Q: The target is a DNA primase/polymerase bifunctional N-terminal domain-containing protein from Streptomycetaceae.

Its sequence is: MTYTRSGRLRSAAPNFNLGAAWLASANRDPQAAMDQWKAGRLAAIETGEVFNVVRVGDVQTGRAALADLWHADVPVGPVLHNRAEGCIEFLVTIRADTAWEMPRTGLIGRPAEGREPLSVAMPAPGMQRLGGRSWLVLPDGERRPTDPADLAVALRRAGARLRHDHP

The starting minibinder is: MKELTRKDIAALYKTLVKESGVSIKKFFRDLKYLLENLDEFDDLDDVIDGAFVYYMNYMKNKGDDDE

The predicted pose of the binder on its target:
């Protein structure tokens, strides 16, 4: 939800259709995701092929890291706040040879061979507050996922800063 | 959302002004908008998210504002 001092929504409204199509393209069956959104539901969006997801259990740290990346003009991909589960979910690029190890975070990626795809429940971009989820950074079809190395640095710095500020 | 308590407003101030650097003037304008549109939000976290997104976009588009 946005506004300006002049009372006008700034131009360049997100292209919700391109964003939705891009999310659905992560699925083996993109139409299933589109059908769930048409039915007013969250869609299960598969990870491991187009992007991975990093879940950040410390919501304040996740928001601070996002703001730090945004302020520093580091490219930032789509970001979802999963209020129902108490985490911030960053869509990140796939780095197959890099293990993710950070406290109170987890990476959701490609399943073990022969297993069902892992997925994350997501609203369509135009359904910003469905199922206790809010898009903090909307997918627009052109926005690339966040580099997980950049995210890891931002999370470490934000986490340390917040612990220091809350003695 | 039905109401904002004093604790809720203090949490918004801490998050937006002290932790995010939002000016006090903008905080009260954002608070006014929130109070006028409270039924559009699920809970305090939803409110914080909305204000946070507004803050991020404001910082990015600072040169585009009319003033």
């Amino acid at each position: 939800m946005t506004y300006t001092r002049s009372g006008r929504l700034r131009s360049a409204a997100p292209n919700f259709n391109l964003g939705a199509a891009w999310l659905a393209s992560a699925n083996r069956d993109p139409q299933a995701a589109m059908d769930q959104w048409k039915a007013g539901r969250l869609a299960a969006i598969e990870t491991g092929e187009v992007f991975n997801v990093v879940r950040v259990g410390d919501v304040q740290t996740g928001r601070a890291a996002l703001a730090d990346l945004w302020h520093a003009d580091v490219p930032v991909g789509p970001v979802l706040h999963n209020r129902a589960e108490g985490c911030i979910e960053f869509l990140v690029t796939i780095r197959a040879d890099t293990a993710w190890e950070m406290p109170r975070t987890g990476l959701i990626g490609r399943p073990a061979e022969g297993r069902e795809p892992l997925s994350v429940a997501m609203p369509a971009p135009g359904m910003q507050r469905l199922g206790g989820r809010s898009w903090l950074v909307l997918p627009d079809g052109e926005r690339r996922p966040t580099d997980p190395a950049d995210l890891a640095v931002a999370l470490r710095r934000a986490g340390a800063r917040l612990r220091h500020d809350h003695p | 959302m039905k109401e904002l308590t004093r604790k809720d407003i203090a949490a918004l101030y801490k998050t937006l002004v002290k932790e995010s650097g939002v000016s006090i003037k903008k905080f009260f304008r954002d608070l006014k908008y929130l109070l006028e549109n409270l039924d559009e939000f699920d809970d305090l976290d939803d409110v914080i998210d909305g204000a946070f997104v507004y803050y991020m976009n404001y910082m990015k588009n600072k040169g585009d504002d009319d003033e």

All structures and binding effects here come from computation rather than measurement.

The binder's Lys26, in helix 2, has no steady contact with the target. Do you estimate that Lys26Met improves, impairs or maintains binding?

A: It likely maintains it. Met26 finds no partner either, which may be why losing the charge matters little. The binder's Asp49 gains a hydrogen bond to the target's Ser134, but the starting design remains the reference, the best so far and the base for each new mutant.

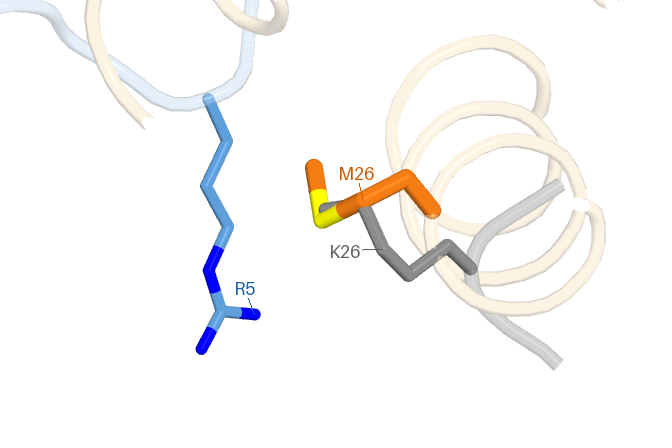
Lys26Met is shown with the target's Arg5, with the old side chain in gray, the new in orange and the target in blue. Dashes in these pictures mark polar contacts in a single prediction; the text goes by what most predictions agree on, which may be fewer bonds.

Q: The binder's Tyr58, in helix 3, also lacks a steady contact. Is predicted binding preserved, improved or reduced following Tyr58Glu?

A: Preserved. Glu58 stays clear of the target too, so this pose seems indifferent to exchanging the ring for an acid. The mutation is not kept.

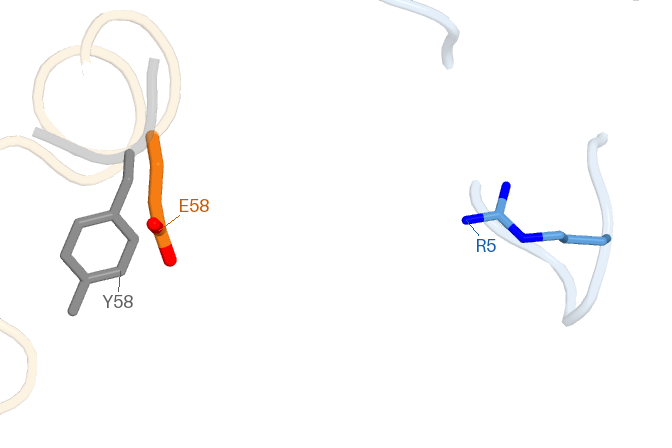
Tyr58Glu is shown with the target's Arg5.

Q: Tyr33 in binder helix 2 rests against the target's Met1, while the binder's loop residue Phe41 has no regular partner. Does Tyr33Phe + Phe41Ile bring about stronger predicted binding than the reference?

A: No, binding is predicted to weaken, and the mutant cannot be placed reliably on the target. The tyrosine hydroxyl or the phenylalanine ring might support the binder's shape, but their effects cannot be separated.

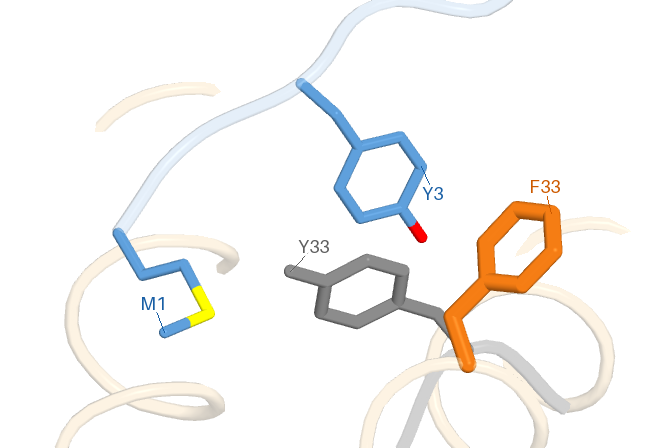
Tyr33Phe is laid onto the earlier pose, with the target's Met1 and Tyr3.

Q: Phe41Ile + Tyr54Ile pairs that loop mutation with one in helix 3, where Tyr54 only grazes the target's Met1. Is this mutant expected to be worse at binding than the reference?

A: Yes, worse, with no dependable pose. Both mutants containing Phe41Ile lose ground, which casts suspicion on it without isolating it. The sparse target contacts do not explain the loss.

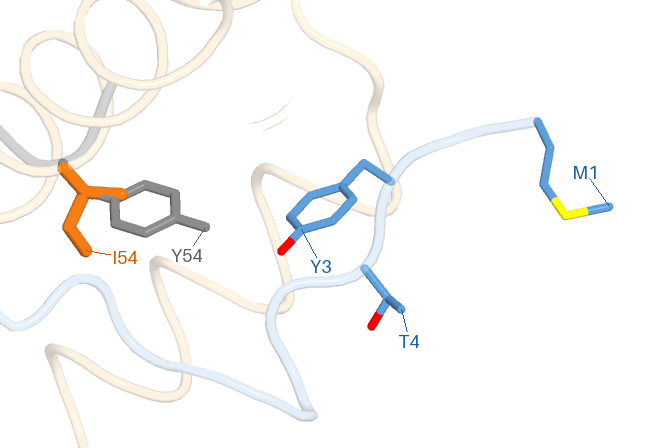
Tyr54Ile is shown with the target's Met1, Tyr3 and Thr4.

Q: Phe52, in binder helix 3, lies against the target's Arg63, Leu66 and Ala67. Is Phe52Glu likely to improve, impair or maintain binding?

A: It likely impairs it severely, and no convincing pose emerges. The ring covers a largely nonpolar patch, where a carboxylate would probably pay heavily for shedding water, even with an arginine nearby.

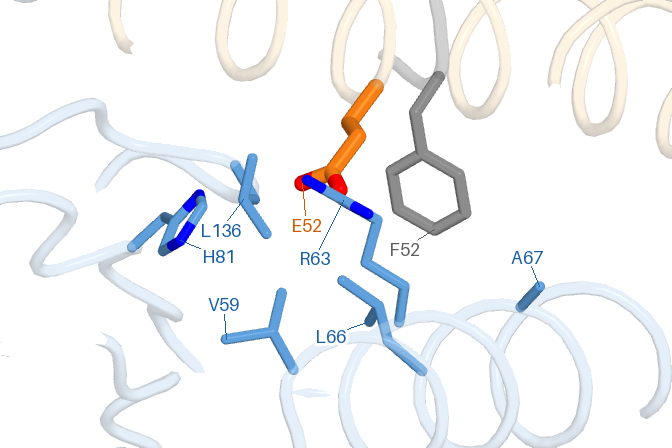
Phe52Glu is laid onto the earlier pose, with target residues including Arg63, Leu66 and Ala67.

Q: One helical turn along, the binder's Met56 touches the target's Leu66 and Trp70, with a backbone hydrogen bond to the latter. Is modelled binding preserved, improved or reduced following Met56Leu?

A: Preserved. Leu56 retains those interactions and also reaches the target's Ala67. Another sizeable hydrophobic side chain apparently serves equally well, and the reference keeps methionine.

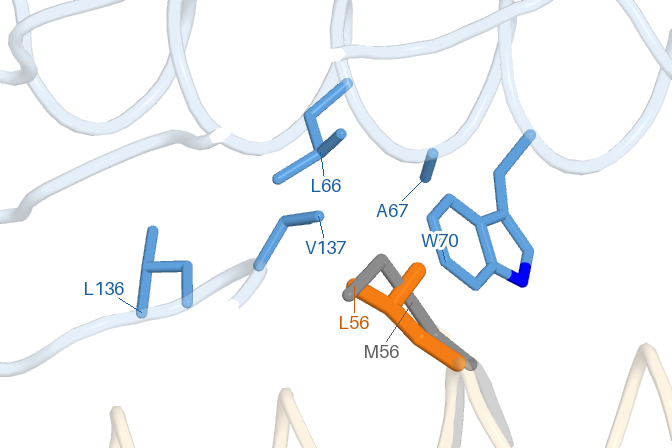
Met56Leu is shown with the target's Leu66, Ala67, Trp70, Leu136 and Val137.

Q: The binder's loop residue Glu40 makes a backbone hydrogen bond to the target's Arg129. Does Glu40Gln give stronger predicted binding than the reference?

A: No, predicted binding matches the reference. The pose shifts and Gln40 only brushes that arginine, suggesting that neither this charge nor this hydrogen bond is essential.

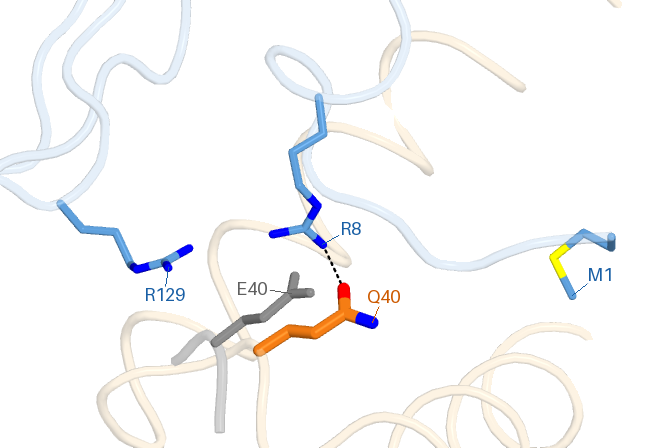
Glu40Gln is shown with the target's Met1, Arg8 and Arg129.

Q: Lys14, in binder helix 1, just reaches the target's His166, and the binder's Tyr58 has no lasting contact. Is Lys14Asn + Tyr58Trp predicted to bind worse than the reference?

A: No, they're comparable. Neither new side chain engages the target steadily. Hydrogen bonds appear from the binder's Glu19 and Asp49 to the target's Gln60 and Ser134, respectively, without evident benefit.

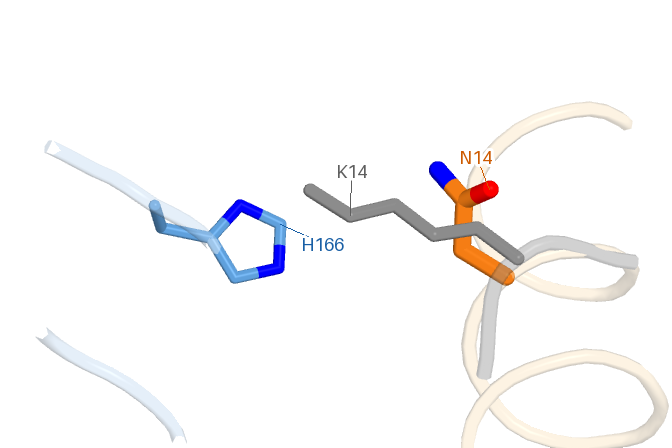
Lys14Asn is shown with the target's His166.

Q: Glu40Trp + Ile48Glu changes the loop residue bonded to the target's Arg129 and a helix 3 residue leaning on the target's Arg63. Would you expect it to improve, impair or maintain binding?

A: It likely impairs it, and the placement becomes uncertain. Tryptophan may crowd the loop, or glutamate may sacrifice isoleucine's packing along the arginine side chain. Either or both could be responsible.

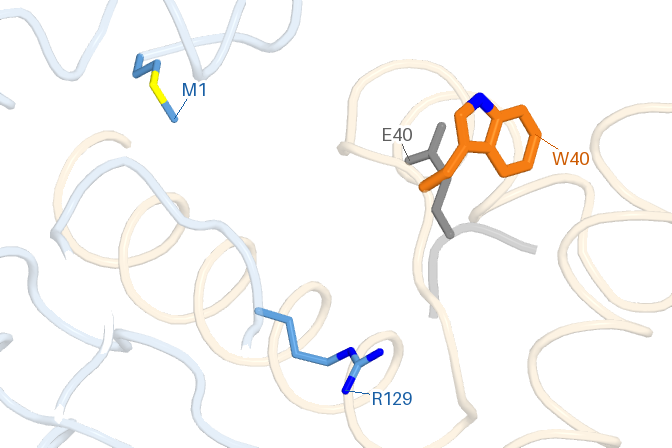
Glu40Trp is shown with the target's Met1 and Arg129.

Q: Asp45, in binder helix 3, forms a salt bridge with the target's Arg63 and touches its His81 and Arg83. Asp64, in the binder's tail, has no steady partner. Is predicted binding preserved, improved or reduced following Asp45Gln + Asp64Trp?

A: Preserved, so the reference stands. In a shifted pose, Gln45 hydrogen-bonds to the target's Arg63 and still touches its Arg83, while Trp64 meets its Arg5. A neutral polar group may suffice at position 45, unless the tryptophan is offsetting a loss.

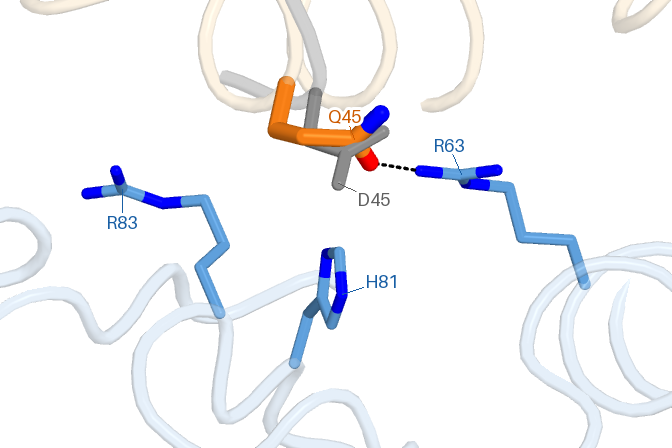
Asp45Gln is shown with the target's Arg63, His81 and Arg83.

Q: Val53, in binder helix 3, sits against the target's Leu136, and the binder's terminal Glu67 has no stable contact. Does Val53Thr + Glu67Asp bring about stronger predicted binding than the reference?

A: Yes, stronger binding is predicted, and this mutant becomes the reference. Thr53 hydrogen-bonds to the target's Gln128 and the backbone of its Trp135, while Asp67 remains unengaged. The pose shifts, bringing the binder's Met56 onto the target's Val137 and bonding the binder's Asn57 to the target's Leu136 backbone. Losses include the salt bridge from the binder's Asp42 to the target's Arg83.

Threonine resembles valine in shape but adds a hydroxyl that can satisfy nearby polar groups. That makes it the likelier contributor, though neither mutation is tested alone.

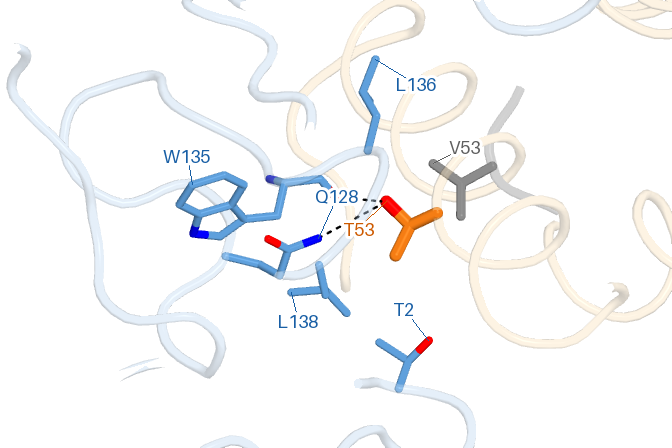
Val53Thr is shown with target residues including Gln128, Trp135 and Leu136.

Q: Asp49, in binder helix 3, makes a salt bridge to the target's Arg63, hydrogen-bonds to its His81 and touches its Ser134 and Leu136. The binder's Lys14 now has no steady contact. Is Lys14Arg + Asp49Gly expected to bind worse than the reference?

A: Yes, far worse, with no reliable pose. Glycine removes a well-connected side chain and tends to destabilize helices, so it is the natural suspect, although Lys14Arg may contribute.

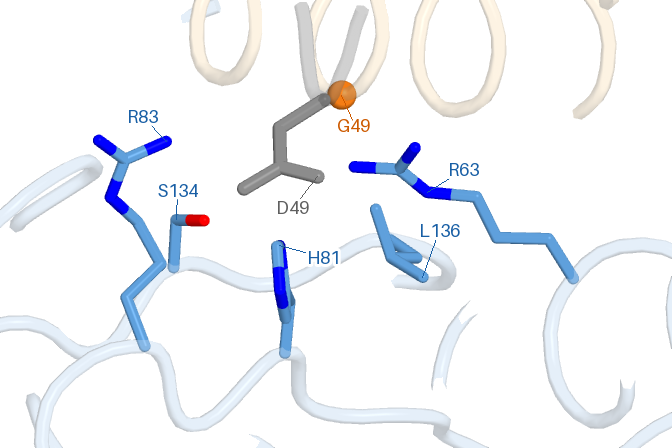
Asp49Gly is shown with the target's Arg63, His81, Arg83, Ser134 and Leu136.

Q: Ser20, in binder helix 1, has a backbone hydrogen bond to the target's His71. Do you estimate that Ser20Leu improves, impairs or maintains binding?

A: It likely improves it greatly, and Leu20 joins the reference. It keeps the backbone bond and settles against the target's Trp70, while the binder's Glu19 gains a backbone bond to the same histidine. Leucine plausibly covers aromatic surface that small, polar serine cannot.

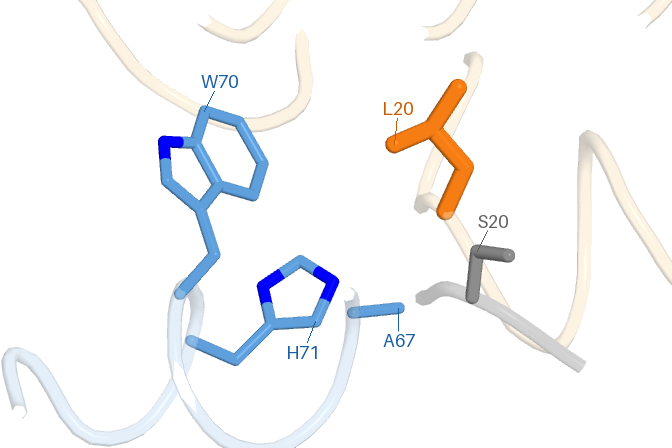
Ser20Leu is shown with the target's Ala67, Trp70 and His71.

Q: The binder's Phe41 now skims the target's Met1, and the binder's Asp49 still engages the target's Arg63, His81 and Leu136. Is computed binding preserved, improved or reduced following Phe41Trp + Asp49Glu?

A: Sharply reduced, and no trustworthy pose remains. Glutamate keeps the charge but is one carbon longer, so the polar network may require aspartate's exact reach. The bulkier Trp41 could also be at fault.

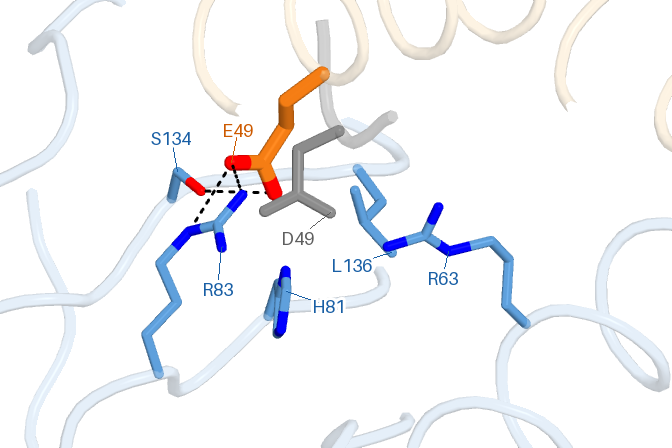
Asp49Glu is shown with the target's Arg63, His81, Arg83, Ser134 and Leu136.

Q: In the binder's tail, Lys60 currently has no steady partner. Its neighbor Lys62 lies against the target's Trp70, hydrogen-bonds to that residue's backbone and forms a salt bridge with the target's Asp73. Does Lys60Arg + Lys62Tyr give stronger predicted binding than the reference?

A: Yes, modelled binding strengthens, and both mutations carry forward. In a shifted pose, Arg60 meets the target's Leu9 and Tyr62 rests on its His71. Contact between the two rings may outweigh the lysine's lost interactions. The gain comes even though the binder's Leu20 and Tyr55 leave the target's Trp70.

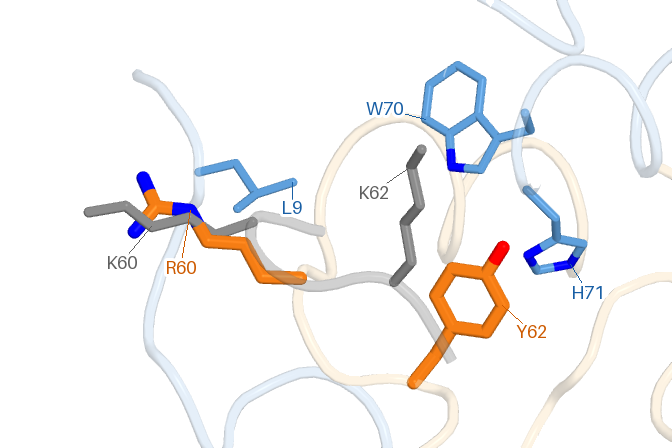
Lys60Arg + Lys62Tyr is shown with the old binder laid onto the new pose, beside the target's Leu9, Trp70 and His71.

Q: The binder's Met56 now nestles among the target's Leu66, Trp70 and Val137, while Asp66 in the binder's tail has no regular contact. Is Met56Thr + Asp66Trp predicted to bind worse than the reference?

A: Yes, much worse. Thr56 still touches the target's Trp70 and hydrogen-bonds to its Leu136 backbone, but loses the other two hydrophobic partners. Trp66 finds no partner, and the pose moves, parting the binder's Tyr62 from the target's His71. Threonine is probably too short and polar for this patch, though the paired mutation leaves some doubt.

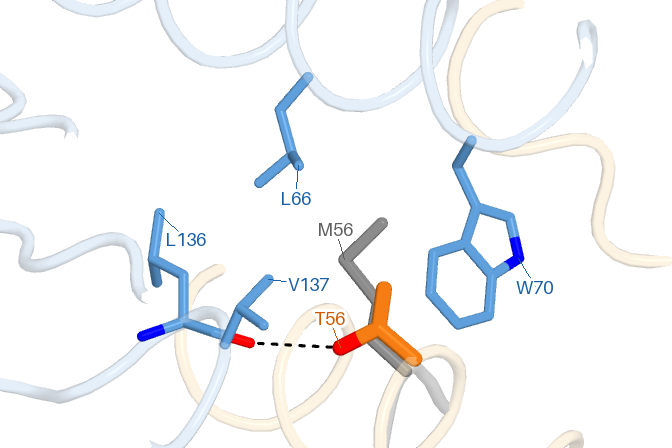
Met56Thr is shown with the target's Leu66, Trp70, Leu136 and Val137.

Q: Arg60Lys reverts the tail residue that touches the target's Leu9. Is it likely to improve, impair or maintain binding?

A: It likely maintains it, although the pose shifts and Lys60 loses that contact. Because this mutant retains Tyr62, the earlier gain probably comes mainly from Lys62Tyr. The reference keeps Arg60.

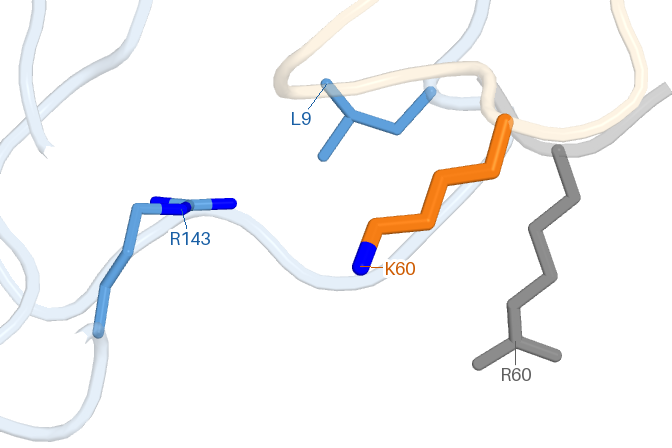
Arg60Lys is shown with the target's Leu9 and Arg143.

Q: Tyr58, in binder helix 3, now leans on the target's Leu138. Is predicted binding preserved, improved or reduced following Tyr58Lys?

A: Reduced. Lys58 makes no lasting contact, the pose shifts, and the binder's Tyr62 comes off the target's His71. Position 58 tolerates glutamate or tryptophan in the starting design, where it has no partner, so the ring seems to matter once the pose gives it a leucine to cover.

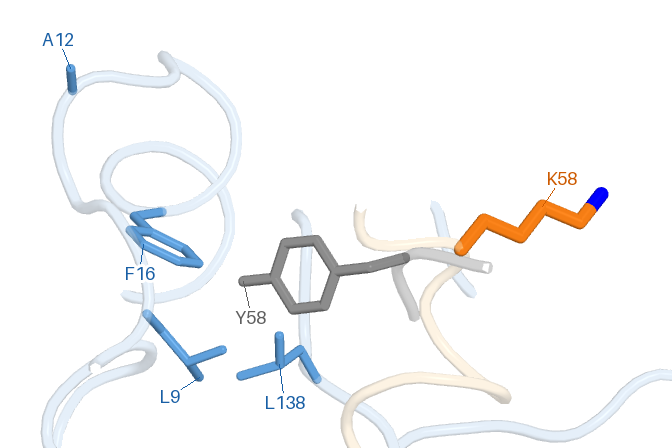
Tyr58Lys is shown with the target's Leu9, Ala12, Phe16 and Leu138.

Q: Which design comes out best overall?

A: The one carrying Ser20Leu + Val53Thr + Lys60Arg + Lys62Tyr + Glu67Asp. It is predicted to bind far better than the start, with a confidently modelled interface.

Its sequence is: MKELTRKDIAALYKTLVKELGVSIKKFFRDLKYLLENLDEFDDLDDVIDGAFTYYMNYMRNYGDDDD

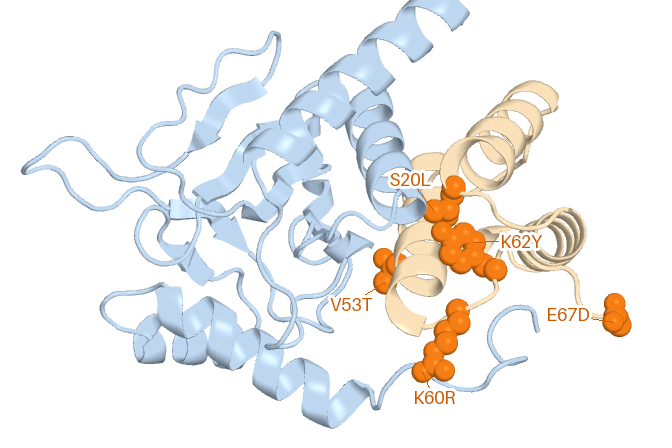
The final complex shows the target in pale blue and the binder in pale orange, with side chains that differ from the start as orange spheres.

Q: What does this target want from a binder?

A: The predictions favor an interface built on helix 3, acidic at one end and hydrophobic farther along. The binder's Asp42, Asp43, Asp45, Asp46 and Asp49 meet the target's Arg63, Arg83 and Arg129, with aspartate apparently preferred at 49. Phe52 and a methionine or leucine at binder position 56 cover the patch around the target's Leu66 and Trp70. Between them, a small hydroxyl-bearing side chain at 53 reaches the target's Gln128 and Trp135 backbone.

At the edges, the predictions favor the binder's Leu20 and Tyr62 beside the target's His71, and the binder's Tyr58 against the target's Leu138. They argue against an acid at binder position 52 and, in the final pose, lysine at 58. Less certainly, since the evidence comes from paired mutations, they discourage glycine or glutamate at 49, threonine at 56 and replacing the binder's Phe41.